# Fitting a nanobody to an acidic Halomicrobium protein

How can a binder grip a surface where carboxylates sit beside aromatic rings and prolines? Rings offer nonpolar area to cover, but acidic side chains and exposed backbone give up water reluctantly unless hydrogen-bond partners take its place. That was the problem posed by this site on a halobacterial output domain-containing protein from Halomicrobium.

The target sequence: MDSDDSTVYMIRGDTGDEWVSPTPAEDVIVESLRSASDLTAAEIDDLGSYVDADELAAVVNGSDEAITFAVEGYDVTVTSDGDVAVE

The starting nanobody (VHH): QVQLQESGGGLVQAGGSLRLSCAASGQTLSNYVMGWFRQAPGKEREFVALIILDVGITYYADSVQGRFTISRDNAETTVYLQMNSLKPEDTAVYYCAAWRISSSGSSGPQYYWGQGTQVTVSS

Backbone model:
Amino acid sequence: MDSDDSTVYMIRGDTGDEWVSPTPAEDVIVESLRSASDLTAAEIDDLGSYVDADELAAVVNGSDEAITFAVEGYDVTVTSDGDVAVE
Amino acid sequence: QVQLQESGGGLVQAGGSLRLSCAASGQTLSNYVMGWFRQAPGKEREFVALIILDVGITYYADSVQGRFTISRDNAETTVYLQMNSLKPEDTAVYYCAAWRISSSGSSGPQYYWGQGTQVTVSS
């Protein structure tokens, strides 16, 4: 029951270009990790291995301000404004 | 190729309600988003609401949250925008849009656009 429809979407946009679109949060996070690290896609497991989908959704829908979780030695922070940071 | 047909615009008093419709045709809309944008005189086009067709997940601009509702018809590729508690600042041409969900990327999506429908809210 609680595992149904677990895809979390982040709303991506650029007010300068006046566009808005949903993107799967996993795709955004993987892109950020690969840009900030030497990790390959094969080295990154499914998102559910690193963070609970409900906790991530609470941040993305604005209920919580941010969440930080570890992915393969990196700290990933997602904020309610849709930003993803990797350290 | 997707074609979009809007309807439901018109003149309404402040505090009133209006329902816009947008029917999509031309091709299968797998992995598509549909939504509404608007453009007031002298302003840039702005996002209003979207719905992810396959799963029904919705998102709204802050200026309309709690007043507007986007929905879809399960039997057809039609989306609706129910606009309640209308204000004069909601006056604009409303455009229906459809686009594919992009997995990631630095550029915006490729929108299909309708012709637009005028909504005028009198004070």

All structures and binding outcomes here were predicted, with no affinity measurements behind them. A script made each variant from the baseline, meaning the best design up to that point. Residues are numbered sequentially along each chain, without an antibody numbering scheme.

## CDR3 between a loop and a helix

S107Y replaced a serine in the nanobody's third binding loop, CDR3, that grazed target Trp19. Computed binding went down. The variant had no reliable bound structure, so the contacts could not explain why.

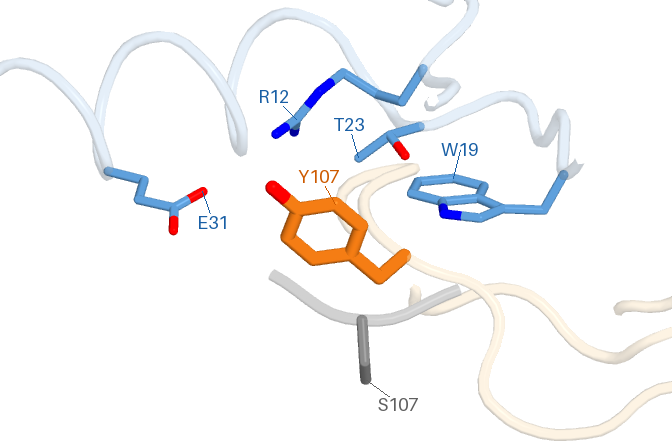
S107Y laid onto the earlier design's pose, with the old side chain gray, the new one orange and target Arg12, Trp19, Thr23 and Glu31 blue. Here and below, any dashes link polar atoms that lie close in one sampled model; the description keeps to bonds found in a majority of the models.

S107R put a positive charge in place of the same serine at the edge of target Trp19. It was predicted to be harmless but no help, and was not kept. Arginine also just brushed the ring and found no acidic partner.

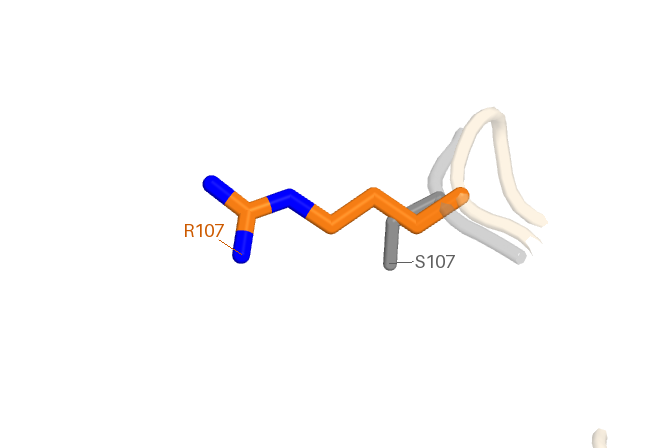
S107R, with no target residue close enough to draw.

S103H changed a CDR3 serine in faint contact with target Thr23 and Asp27. The variant was a better predicted binder and became the baseline. His103 rested against target Pro24 and the helical Asp27, hydrogen-bonding to the latter. Elsewhere, binder Ile101 gained contact with target Tyr9, the Ser102 backbone bonded to target Thr23, and Ser106 bonded to target Glu31. A ring that could both pack and donate a hydrogen bond probably helped seat the whole loop.

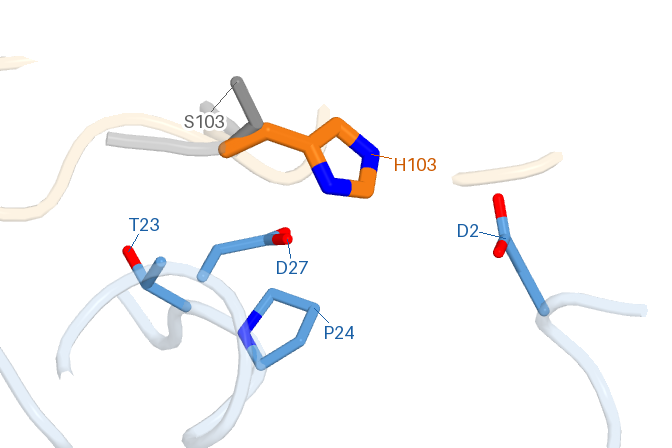
S103H beside target Thr23, Pro24 and Asp27.

## Around the target's strands

I52W enlarged a CDR2 isoleucine that lay against target Tyr9 and Pro22. The change was expected to hurt badly. No convincing complex emerged, perhaps because an indole could not fit where the smaller, branched side chain had met both rings.

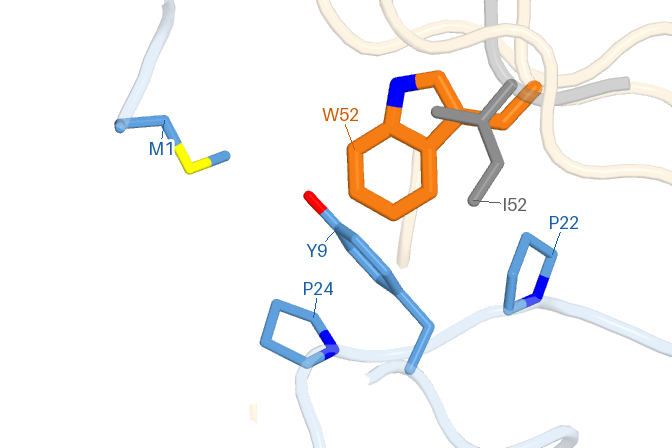
I52W with target Tyr9, Pro22 and Pro24.

N31R+Y111I altered two loops. In CDR1, Asn31 had no lasting target contact, while in CDR3, Tyr111 leaned on target Trp19 and hydrogen-bonded to the backbone of target Val20. Computed binding fell sharply, and the binder could not be placed with confidence. Isoleucine lacks tyrosine's ring and hydroxyl, a plausible cause, although the pair did not separate that loss from the added arginine.

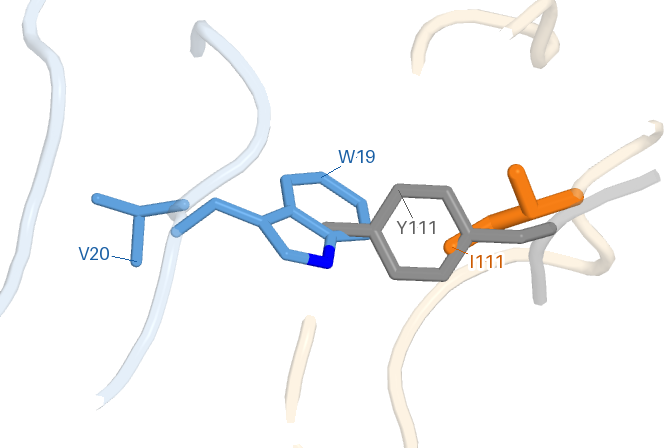
Y111I next to target Trp19 and Val20.

## CDR3 along the target surface

H103P replaced the histidine that met target Pro24 and Asp27. This was a poorer predicted binder. Proline only skimmed Asp27, and hydrogen bonds vanished from binder Ser102 to target Thr23 and from binder Ser104 and Gly105 to target Glu31. Proline cannot donate a hydrogen bond, and its constrained backbone may have displaced its neighbours.

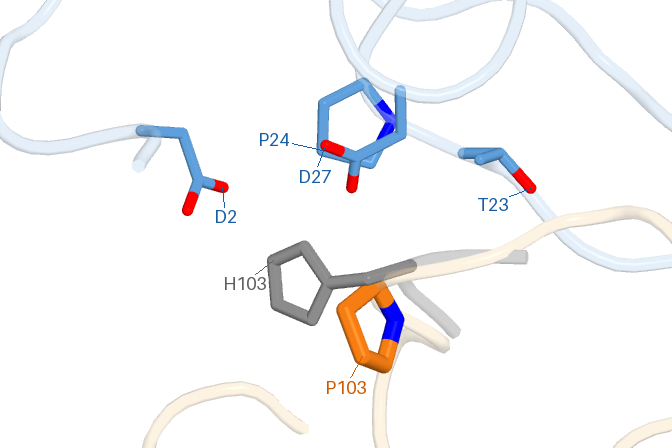
H103P near target Thr23, Pro24 and Asp27.

P109T exchanged a CDR3 proline nestled against target Trp19 and Ser21. It was predicted to be very harmful. With no dependable pose to inspect, one reasonable inference was that proline had supplied both a fitted surface and a fixed bend that threonine could not reproduce.

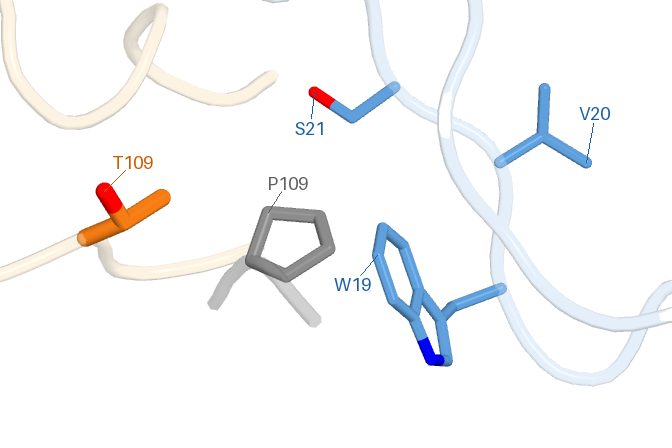
P109T laid onto the earlier design's pose, with target Trp19, Val20 and Ser21.

S102D+P109S changed that same proline along with Ser102, whose backbone bonded to target Thr23. The pair was expected to reduce affinity greatly, and it yielded no trustworthy complex. Losing the proline might have sufficed, given P109T, but a new carboxylate near an acidic surface could also have contributed.

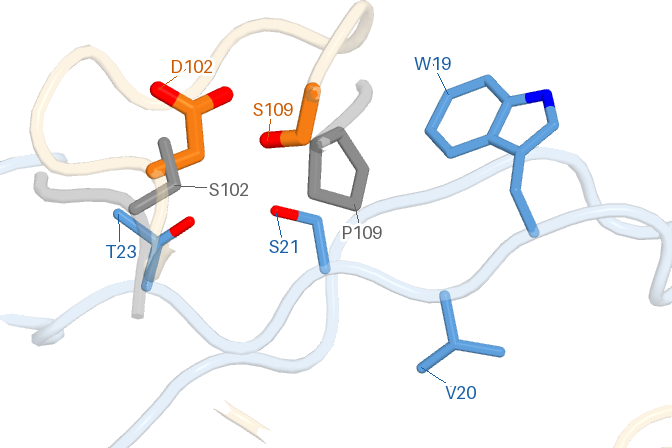
S102D+P109S with target Trp19, Val20, Ser21 and Thr23.

G105D added an acidic side chain to a CDR3 glycine whose backbone hydrogen-bonded to target Arg12 and Glu31. Computed binding declined. Aspartate held no stable contact, binder His103 slipped off target Pro24, and binder Ser106 lost its bond to Glu31. The loop probably depended on glycine's small size or flexibility, and repulsion from Glu31 may have added to the cost.

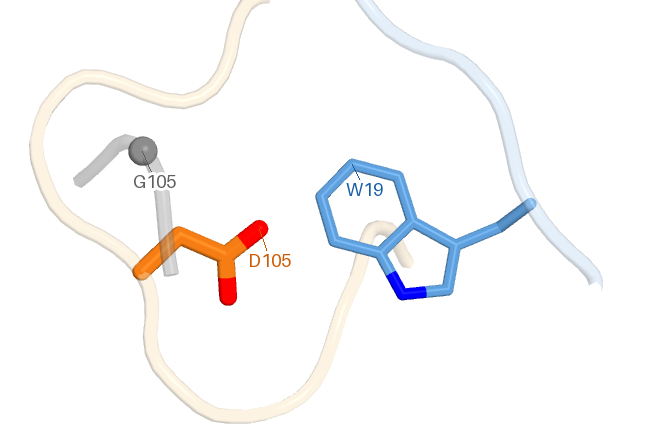
G105D with the old binder laid onto the new pose and target Trp19 drawn.

## The stretch from target Trp19 to Pro22

G108P replaced another CDR3 glycine, this one in glancing contact with target Trp19. The change was predicted to be helpful and joined S103H in the baseline. Pro108 settled against the indole, alongside binder Pro109 and Tyr111. Proline rings pair well with aromatic faces, and this one may also have stiffened the loop in its bound shape.

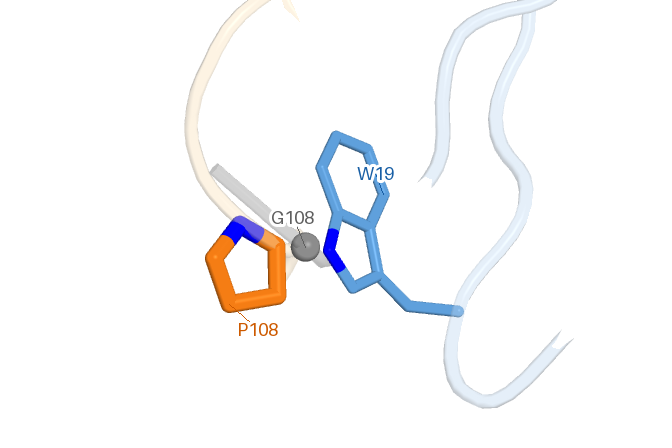
G108P beside target Trp19.

V33Q+W99N introduced amides at Val33 in CDR1, which contacted target Pro22, and Trp99 in CDR3, which pressed against target Ser21 and hydrogen-bonded to it. The result was a far poorer predicted binder with no well-defined placement. Both changes removed nonpolar surface from the same strand, a likely reason, but their shares could not be separated.

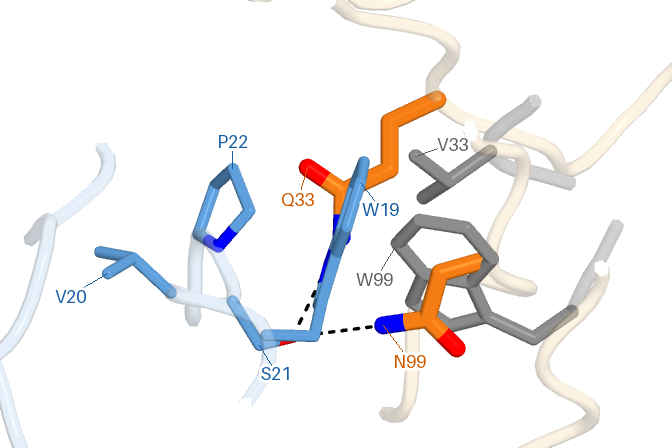
V33Q+W99N with target Trp19, Val20, Ser21 and Pro22.

## Polar side chains in CDR2 and CDR3

S104G removed the side chain of a CDR3 serine that hydrogen-bonded to target Glu31. It was expected to hurt. Glycine kept only marginal contact with target Thr23 and Glu31, and the backbone of binder Gly105 lost its own bond to Glu31. The serine apparently helped hold its neighbour toward the carboxylate.

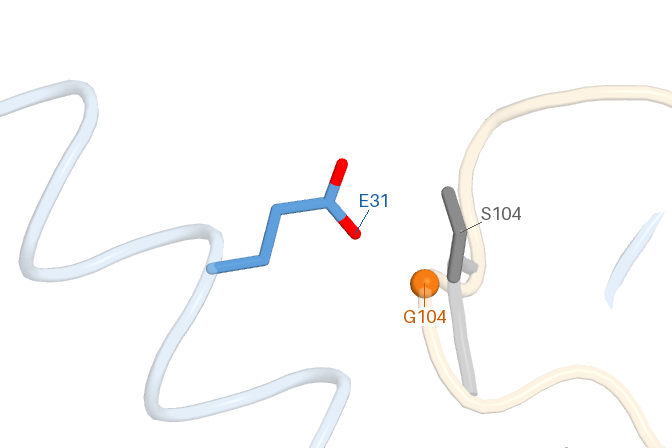
S104G near target Glu31.

Y59H+S107R combined a change at CDR2 Tyr59, which lay against target Ile11, with one at Ser107, on the fringe of target Trp19. Computed binding went up, and both changes were carried forward. His59 still contacted Ile11 and Arg107 still only grazed Trp19, so the contacts did not explain the gain. A more positive binder might suit this acidic target, yet S107R alone had made no difference on an earlier baseline, and Y59H was never tried alone.

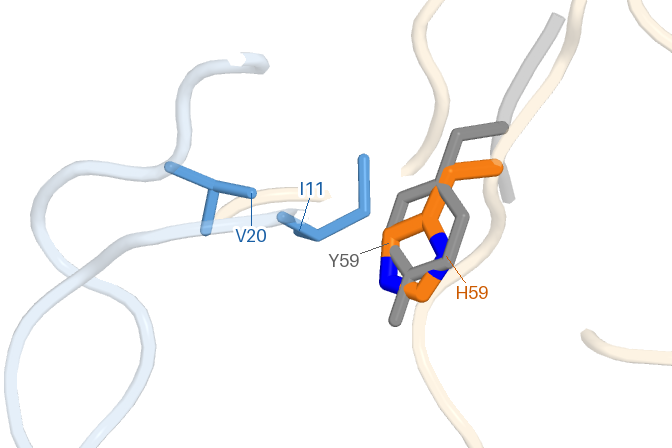
Y59H with target Ile11 and Val20.

Q110Y swapped a CDR3 glutamine that had no persistent contact with the target. Predicted binding stayed about level, and the baseline was retained. Tyrosine found no partner either, even though the residues on both sides of it met target Trp19.

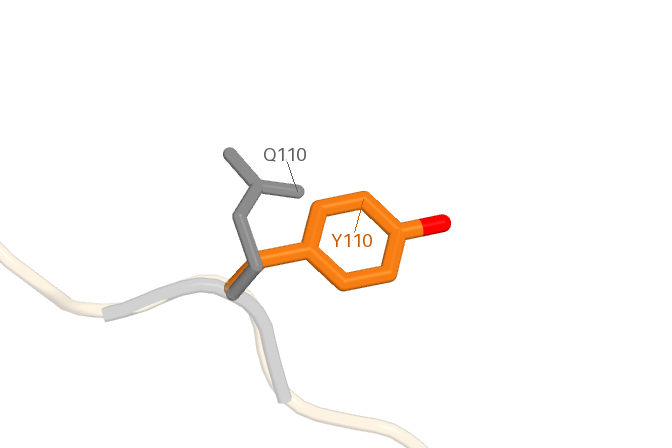
Q110Y, with no target residue near enough to show.

Y111Q changed the tyrosine that rested on target Trp19 and bonded to the Val20 backbone, this time by itself. Computed binding dropped steeply. Glutamine scarcely reached Trp19 and did not make the backbone bond. Binder Arg107 moved against Trp19, but framework Glu44 lost contact with target Glu18, and hydrogen bonds broke from binder Ser104 to target Glu31 and from binder Gly105 to target Arg12. Tyrosine's rigid ring probably did two jobs, covering the indole and aiming a hydroxyl at the strand.

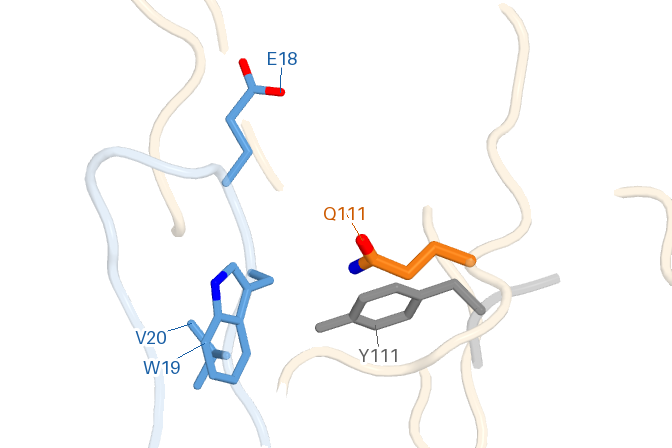
Y111Q beside target Glu18, Trp19 and Val20.

## CDR3 facing target Glu31 and Trp19

G105F placed an aromatic ring on the glycine whose backbone bridged target Arg12 and Glu31. It was expected to reduce affinity substantially. Yet phenylalanine kept those backbone bonds and reached target Met10, Ile11, Arg12, Thr23 and Val28. Meanwhile, binder His103 lost its packing against target Asp27, as did binder Glu44 against target Glu18. Accommodating the ring may have strained the fit elsewhere, so added local contact was a poor guide to the outcome.

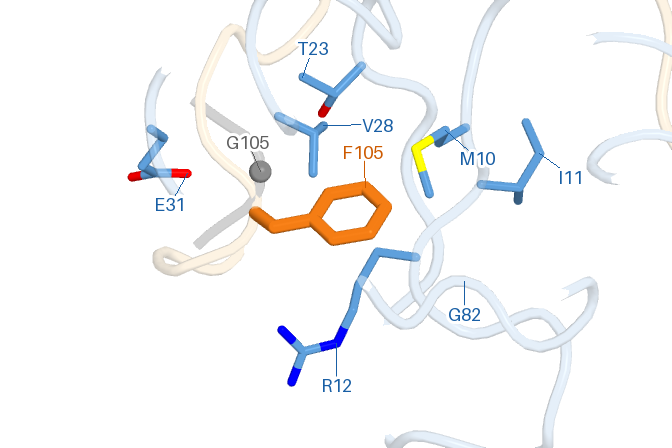
G105F among target Met10, Ile11, Arg12, Thr23, Val28 and Glu31.

S106H replaced another serine hydrogen-bonded to target Glu31. The change was predicted to be neutral and was not adopted. Histidine preserved the bond and added some packing against the glutamate, suggesting that the hydrogen bond mattered more than which side chain supplied it.

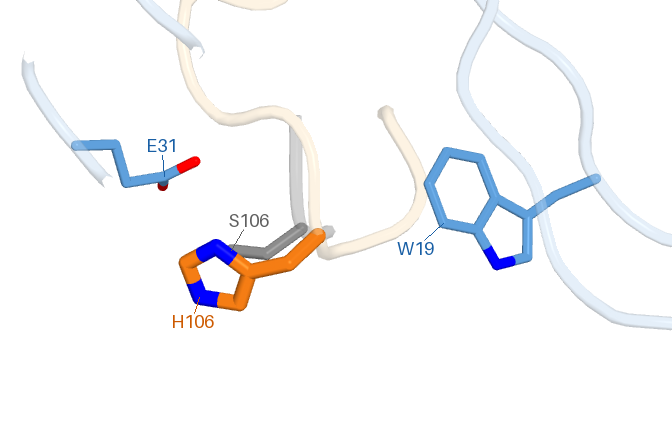
S106H with target Trp19 and Glu31.

W99E put a carboxylate in place of the tryptophan that covered and bonded to target Ser21. This made a much poorer predicted binder, for which no credible complex was found. Glutamate has neither the indole's broad surface nor its hydrogen-bond donor, and its charge was probably unwelcome on an acidic target.

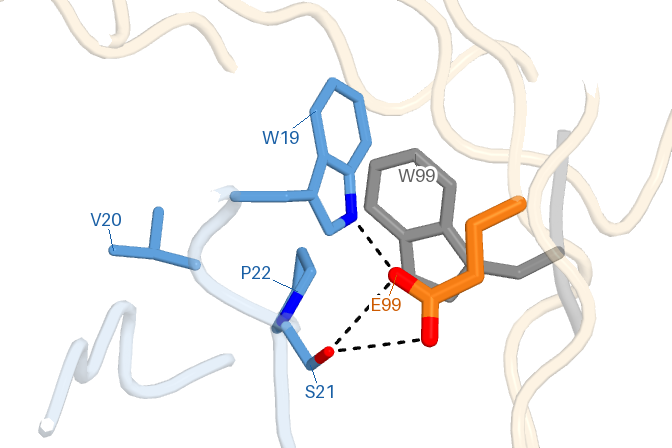
W99E near target Trp19, Val20, Ser21 and Pro22.

P108L exchanged the proline lying against target Trp19 for a more flexible nonpolar residue. It was predicted to be strongly harmful. Leucine still contacted Trp19, but binder Ser106 lost its bond to target Glu31. Since proline outperformed both glycine and leucine, its advantage likely came from shaping the backbone as well as from touching the ring.

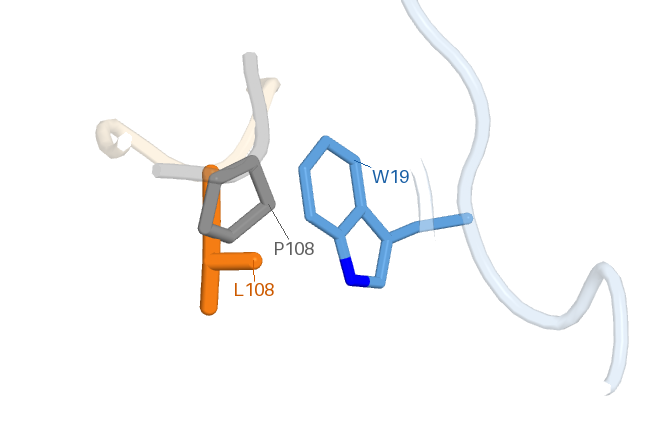
P108L beside target Trp19.

## The whole interface

The best design carried Y59H+S103H+S107R+G108P. It was a far better predicted binder than the starting nanobody, although confidence in its modelled interface was only moderate.

Its sequence: QVQLQESGGGLVQAGGSLRLSCAASGQTLSNYVMGWFRQAPGKEREFVALIILDVGITHYADSVQGRFTISRDNAETTVYLQMNSLKPEDTAVYYCAAWRISHSGSRPPQYYWGQGTQVTVSS

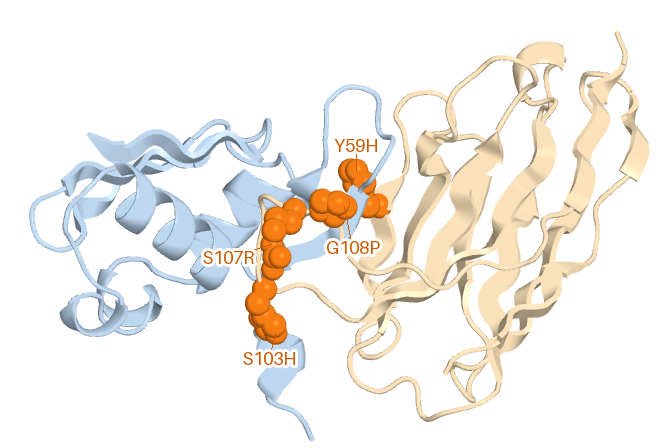
The final complex, with the target pale blue, the binder pale orange and the side chains that differ from the start as orange spheres.

The predictions favored a binder that gathered rings around the target's Trp19 to Ser21 stretch. That meant prolines at binder positions 108 and 109, a tyrosine at 111 to reach the Val20 backbone, and a tryptophan at 99 over Ser21. Against target Tyr9 and Pro22, compact isoleucine at 52 was preferred to tryptophan. Binder Val33, Leu50, Ile57 and Ile101 completed that nonpolar patch, though none was tested alone.

At the acidic helix, the predictions favored well-placed hydrogen-bond donors: histidine at 103 for target Asp27, and serine at 104 and either serine or histidine at 106 for target Glu31, with glycine between them. His59 and Arg107 were supported as a pair, and position 110 tolerated tyrosine without benefit. The changes to avoid, by these predictions, were new carboxylates along the contacting part of CDR3, bulky aromatics at 52, 105 or 107, and loss of the rings facing target Trp19 and Ser21.